The target was the bifunctional protein PaaZ from Alphaproteobacteria, represented by a sequence that may cover only one domain. Its binding site consisted mainly of β-strands, bordered by loops and part of a helix.

Target sequence: MGLYYEDFEPGARHATQRRTVIEADISQFAGLTGDFNPLHMDEIFAAESDFGGRITHGPMLVGMAFGLASGLLNGTVLGLLEITWKFVRPVRGGDTVSVVVRVLDKRMTKKADRGVVELELDITNQHGEQVQQGQAKLMVRTRASEA

Starting 74-residue minibinder: QPDFDLTEEEAQERIERAVEEALEEAENGDHFYVMIVMNYLEDGTVIIAVIFVFKKGGEIFAFLFIFRFRFPRR

In silico complex, binder last:
């Protein structure tokens, strides 16, 4: 069970496990979305690009970041209100990523059974470099609503 | 500003504010930026605004996509 509204403390940081991005992930995401852009799918094309080789779909990592953070969120998040995402460095097959989730703020809504929690997700690679940074505003259950 | 159970006008205001924020962020940065705003209306409609902003050659390019559908019960 994830964290209830009351459990999120502004300023707190939560580190996730690591995940290695593999070629199968990229192929599955391409198949799911229909995004077969040669930057992701064609090493000859991508090698000639400014990236110098194939890169992952940026949005795939957004999903992976929430997946890595899911232990904080599963069962207590009622809805997503907003996400904001910056794509800072490319991610490639073979990269290992992890997420630090920082609680930015929280506030109650007009309904006592839920509040809004604002999170920052900082995604880093195996070299300690930031690859993406996101923020999310989530509607989260209060513990009082557990009945 | 309400968080959910929005009127159409309130959802539009949230989207407009999000566009303004995204453009301001692009002026301060040199990276690819995406913002997604979920607008939950009173009648169960969800309006999703997706804003793409990027900088190339010193110029800012922004794209807004609007999707409307009914979300499954939570």
């Amino acid at each position: 069970m994830g964290l209830y509204y009351e459990d999120f403390e502004p300023g707190a940081r939560h580190a996730t496990q690591r995940r290695t991005v593999i070629e199968a992930d990229i192929s599955q995401f391409a198949g799911l979305t229909g995004d077969f852009n040669p930057l992701h799918m064609d090493e000859i094309f991508a090698a000639e690009s400014d990236f110098g080789g194939r890169i992952t779909h940026g949005p795939m990592l957004v999903g992976m970041a929430f997946g890595l953070a899911s232990g904080l969120l599963n069962g207590t998040v009622l809805g997503l209100l907003e996400i904001t995402w910056k794509f800072v460095r490319p991610v490639r097959g073979g990269d290992t990523v992890s997420v630090v989730v920082r609680v930015l703020d929280k506030r109650m809504t007009k309904k006592a059974d839920r509040g809004v929690v604002e999170l920052e997700l900082d995604i880093t690679n195996q070299h300690g470099e930031q690859v993406q940074q996101g923020q999310a505003k989530l509607m989260v259950r209060t513990r009082a609503s557990e009945a | 500003q309400p968080d959910f159970d929005l009127t159409e006008e309130e959802a539009q205001e949230r989207i407009e504010r999000a566009v303004e924020e995204a453009l301001e962020e692009a002026e301060n940065g040199d990276h690819f930026y995406v913002m997604i705003v979920m607008n939950y209306l009173e009648d169960g409609t969800v309006i999703i605004a997706v804003i793409f902003v990027f900088k190339k050659g010193g110029e800012i390019f922004a794209f807004l996509f609007i999707f409307r559908f009914r979300f499954p019960r939570r």

The binder's first strand and the preceding loop formed backbone hydrogen bonds with target Leu81, Ile83, Trp85 and Phe87, while its N-terminal loop lay against a basic patch around target Arg107 and Lys111. All structures and outcomes described here were computed, so the rankings reflect predicted interfaces and not measured affinities. Each variant was compared with the baseline, the best design up to that point.

Against the target, D3A/F32Y made for a much worse predicted binder. Binder Asp3 had formed a salt bridge with target Arg107, which alanine cannot do, and Phe32 had rested against target Phe87. The variant could not be placed reliably, leaving the cause uncertain.

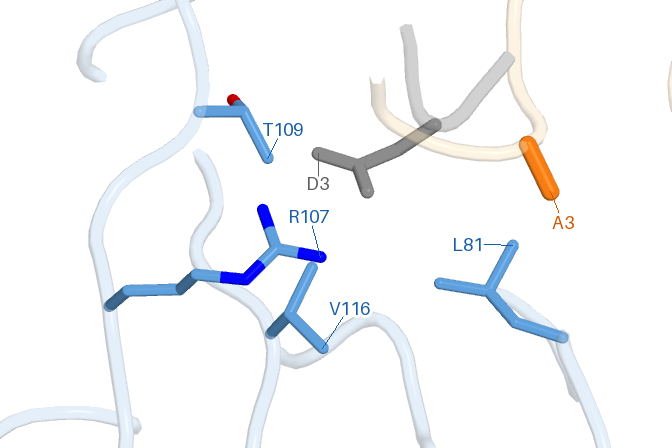
D3A laid onto the baseline pose, with the old side chain gray, the new one orange, and target Leu81, Arg107, Thr109 and Val116 blue. Each close-up shows one of several predicted models, with close polar atoms joined by dashes; the description keeps to bonds found in a majority of the models.

The D3W/Y40V variant was predicted to lose much of its affinity, and its position on the target was unresolved. Tryptophan removed the charge facing target Arg107, while valine lacked the hydroxyl with which Tyr40 had probably bonded to the backbone of target Leu80.

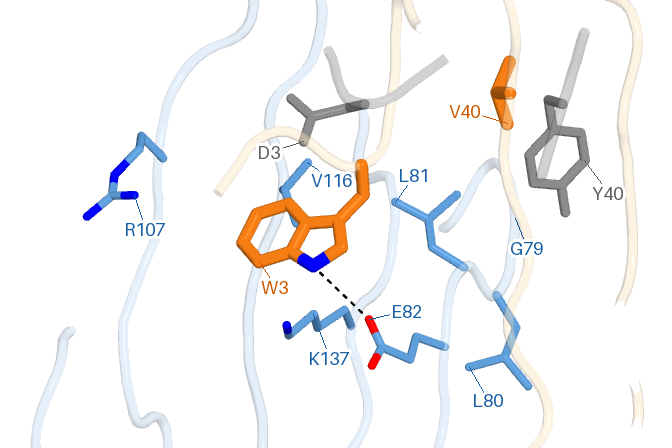
D3W/Y40V near target Leu80, Leu81, Arg107 and Val116.

The computed effect of E25P/F32Y on binding was about neutral, and the baseline was retained. Binder Pro25 gave up a salt bridge to target Lys86, suggesting that this pairing was dispensable. Tyr32 preserved both the backbone hydrogen bond and the packing with target Phe87.

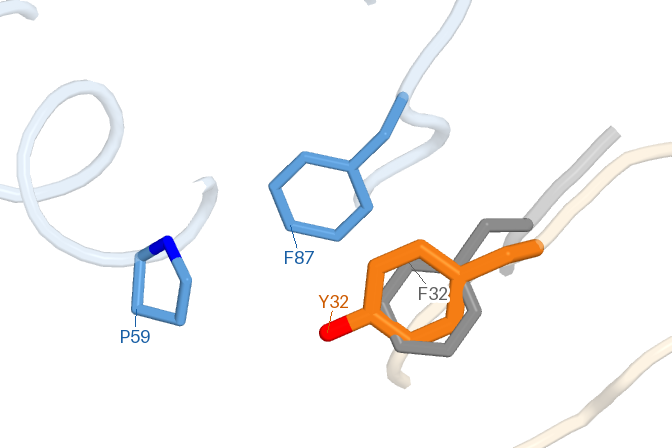
F32Y beside target Pro59 and Phe87.

In the presence of D3E/H31V/F32L/M35I, modelled binding appeared greatly diminished. The original residues had touched the basic patch and the target strand from Glu82 to Phe87. With four mutations and no dependable structure, the loss could not be assigned to any one.

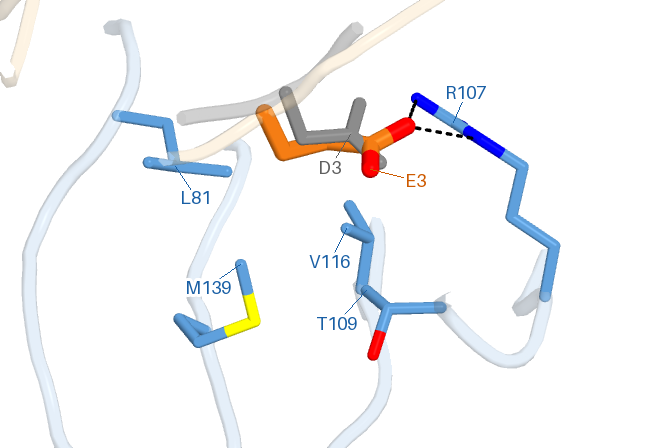
D3E near target Arg107, Thr109 and Val116.

Under D3W/F4G/D5Q/Y33Q, predicted affinity moved sharply downward, and no convincing complex emerged. The mutations removed the acidic partners of target Arg107 and Lys111, as well as the ring that had nestled among target Thr109, Lys111, Arg114 and Met139. This plausibly released the binder's N-terminal loop, although replacing Tyr33 beside target Thr84 and Lys86 may also have mattered.

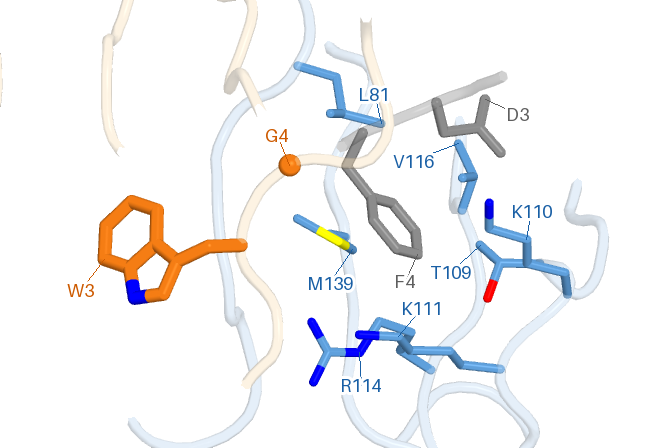
D3W/F4G laid onto the baseline pose, near target Thr109, Lys111, Arg114 and Met139.

F4L/M38F made for a far worse predicted binder, with no trustworthy placement. Leucine offered the basic patch less surface than Phe4 had, and a rigid ring may have fitted against target Leu80 and Leu81 less readily than the flexible Met38.

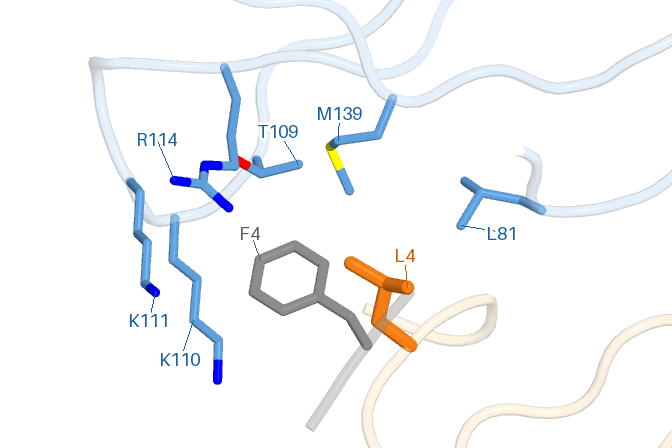
F4L among target Thr109, Lys111, Arg114 and Met139.

The F32K/I36L variant lost predicted affinity. Binder Phe32 and Ile36 had packed against target Phe87 and Ile83, respectively. Leucine favors strands less than β-branched isoleucine does, which might have weakened the pairing, but the modelled complex was too uncertain to show this.

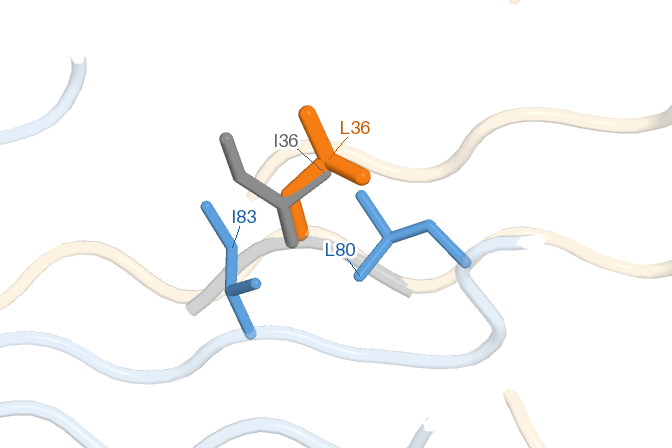
I36L beside target Leu80 and Ile83.

The predicted effect of F32P/Y33F was favorable, and this variant became the baseline. Pro32 kept the backbone bond to target Phe87 but lost the packing, while Phe33 touched target Lys86 but no longer Thr84. The benefit may have arisen elsewhere, as binder Phe4 and Asp5 now engaged target Lys110 and binder His31 reached target Val88.

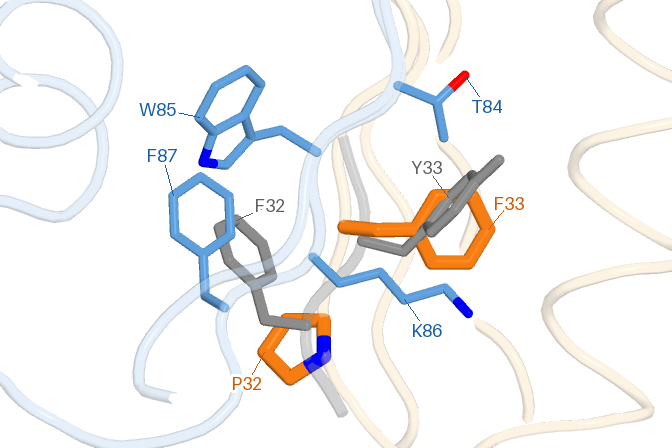
F32P/Y33F along target Thr84, Trp85, Lys86 and Phe87.

With F33Y/V34M, modelled binding appeared enhanced, and both mutations were carried forward. The side chain of Val34 had reached only target Phe87, whereas the longer methionine also met target Val62 and Trp85, probably filling this hydrophobic patch more completely. The restored Tyr33 spread across target Thr84, Trp85 and Lys86, so either mutation could have contributed.

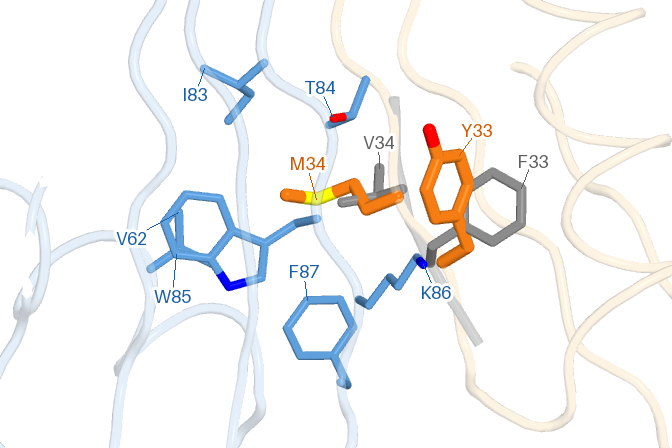
F33Y/V34M with target Val62, Thr84, Trp85, Lys86 and Phe87.

Under F4Y/E25W, computed affinity scarcely moved, and neither mutation was kept. Tyr4 added hydrogen bonds to target Thr109 and the backbone of Lys111, while Trp25 replaced the salt bridge to target Lys86 with packing. These changes may have offset one another or mattered little.

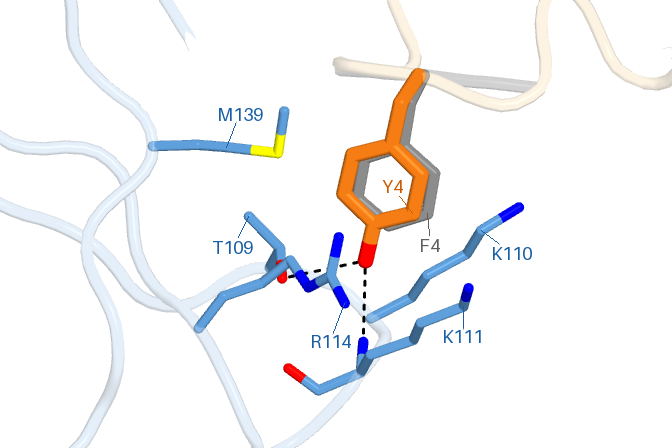
F4Y among target Thr109, Lys110, Lys111, Arg114 and Met139.

M34R/I36L made for a much worse predicted binder, which could not be positioned with confidence. Arginine would bring a charge into the hydrophobic patch that Met34 had occupied, a likely penalty. However, I36L, opposite target Ile83, had already appeared in a weaker variant and could have shared responsibility.

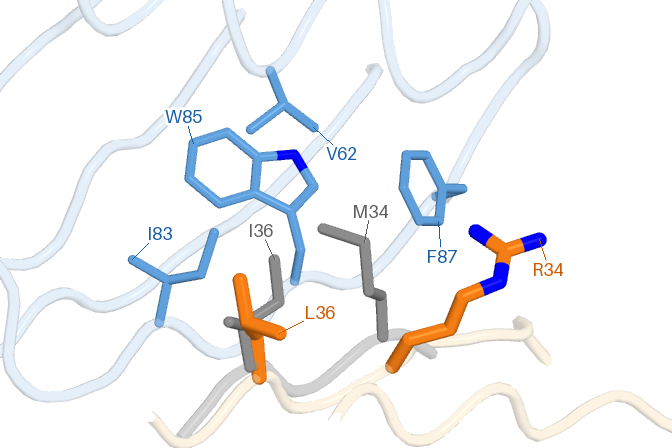
M34R/I36L laid onto the baseline pose, facing target Val62, Ile83, Trp85 and Phe87.

The M34L/M35R variant was predicted to lose affinity. Leu34 kept its backbone hydrogen bond and its contact with target Phe87, but no longer packed against target Val62 or Trp85. Arg35 traded methionine's packing on target Glu82 and Thr84 for a salt bridge to Glu82, which apparently did not compensate.

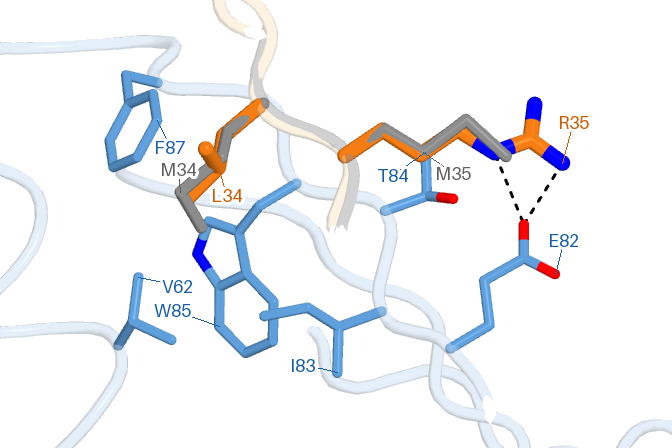
M34L/M35R with target Val62, Glu82, Thr84, Trp85 and Phe87.

The computed effect of E25L/G29D/P32K/V37A was favorable, establishing a new baseline. Where Gly29 had made no lasting contact, Asp29 took over the salt bridge to target Lys86 from binder Glu25. Lys32 maintained proline's contacts with target Phe87, and Ala37, like the valine before it, only grazed the target. The relocated salt bridge was a plausible, though unisolated, source of the gain. Tolerance of lysine here also pointed toward I36L as the liability in F32K/I36L.

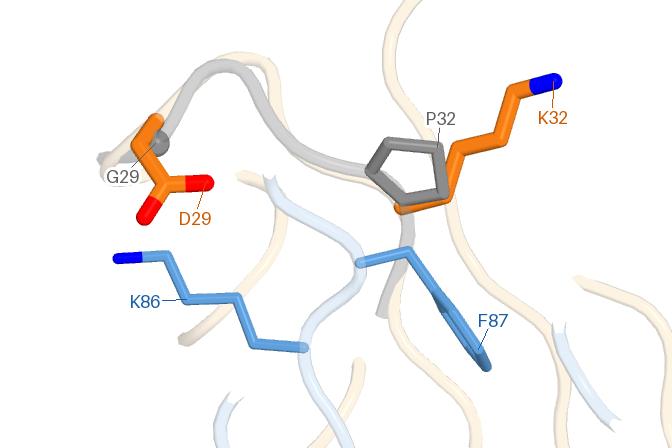
G29D/P32K beside target Lys86 and Phe87.

In the presence of D3E/M34L, predicted binding appeared diminished. Glu3 preserved the salt bridge to target Arg107, but Leu34 again lost the packing on target Val62 and Trp85, and binder Asp29 parted from target Lys86. The recurrence suggested that leucine lacked the reach for this patch, although M34L was never examined alone.

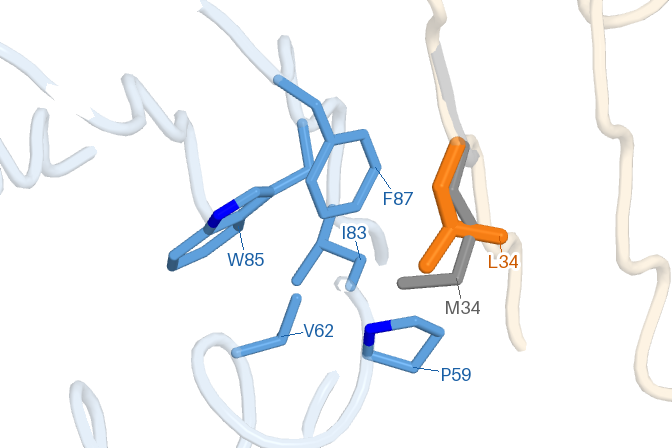
M34L facing target Val62, Trp85 and Phe87.

Under F4S/A37Y, modelled affinity moved downward. The small, polar Ser4 held none of phenylalanine's contacts around the basic patch, and binder Asp29 lost its salt bridge. Tyr37 gained packing against target Glu82, seemingly too little to make up the difference.

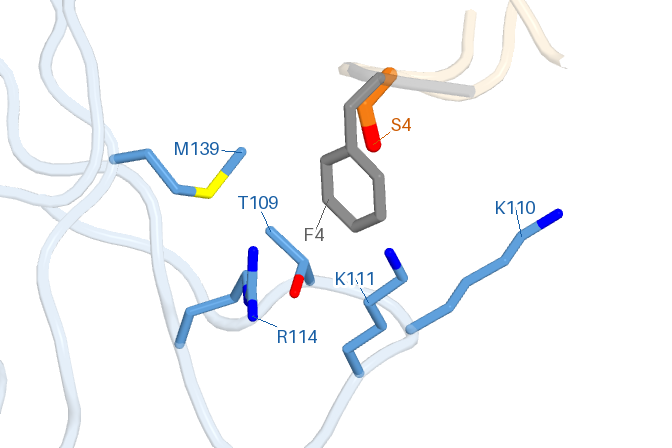
F4S near target Thr109, Lys110, Lys111, Arg114 and Met139.

E21L/Y33D made for a far worse predicted binder. Leu21 removed a like charge near target Glu82, which should have helped in principle. Asp33 formed hydrogen bonds to the target backbone but lacked tyrosine's packing on Lys86, and binder Asp29 and His31 also lost hold of that lysine. Disruption of this cluster may have outweighed any electrostatic relief.

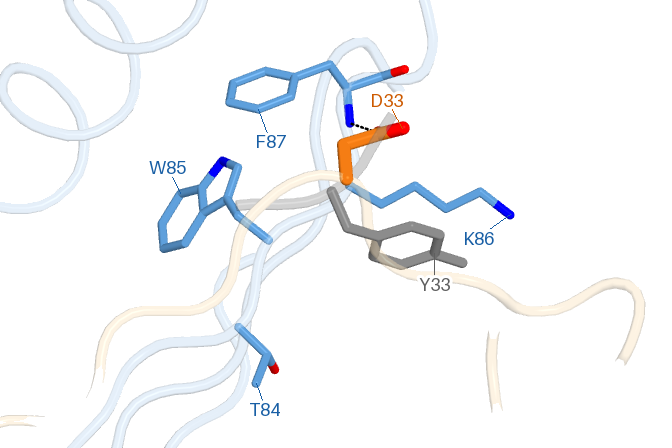
Y33D along target Thr84, Trp85, Lys86 and Phe87.

The best design overall was therefore the baseline established by E25L/G29D/P32K/V37A, which differed from the start by E25L/G29D/F32K/V34M/V37A. It ranked far above the starting design, and its interface was predicted with confidence.

Final sequence: QPDFDLTEEEAQERIERAVEEALELAENDDHKYMMIAMNYLEDGTVIIAVIFVFKKGGEIFAFLFIFRFRFPRR

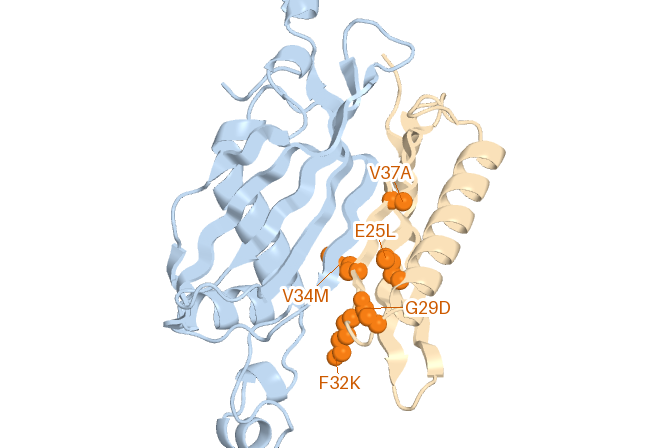
The whole final complex, with the target pale blue, the binder pale orange, and side chains that differ from the start as orange spheres.

Taken together, the predictions favored a binder whose backbone at positions 32, 34, 36 and 38 paired with the target strand from Phe87 to Leu81. Position 34 was best served by a long, flexible hydrophobic side chain reaching target Val62, Trp85 and Phe87, supported along the binder strand by Ile36, Met38 and Tyr40. Position 32 accepted aromatic residues, proline or lysine. Target Lys86 was best met by an aromatic residue at 33 with His31 and an acid at 29, and the basic patch by an aromatic ring at 4 between acids at 3 and 5. Because mutations always came in groups, these preferences remained inferences. With that reservation, the predictions argued against a charged or shorter residue at 34, leucine at 36, loss of the ring at 4 or 33, and removal of the acid at 3.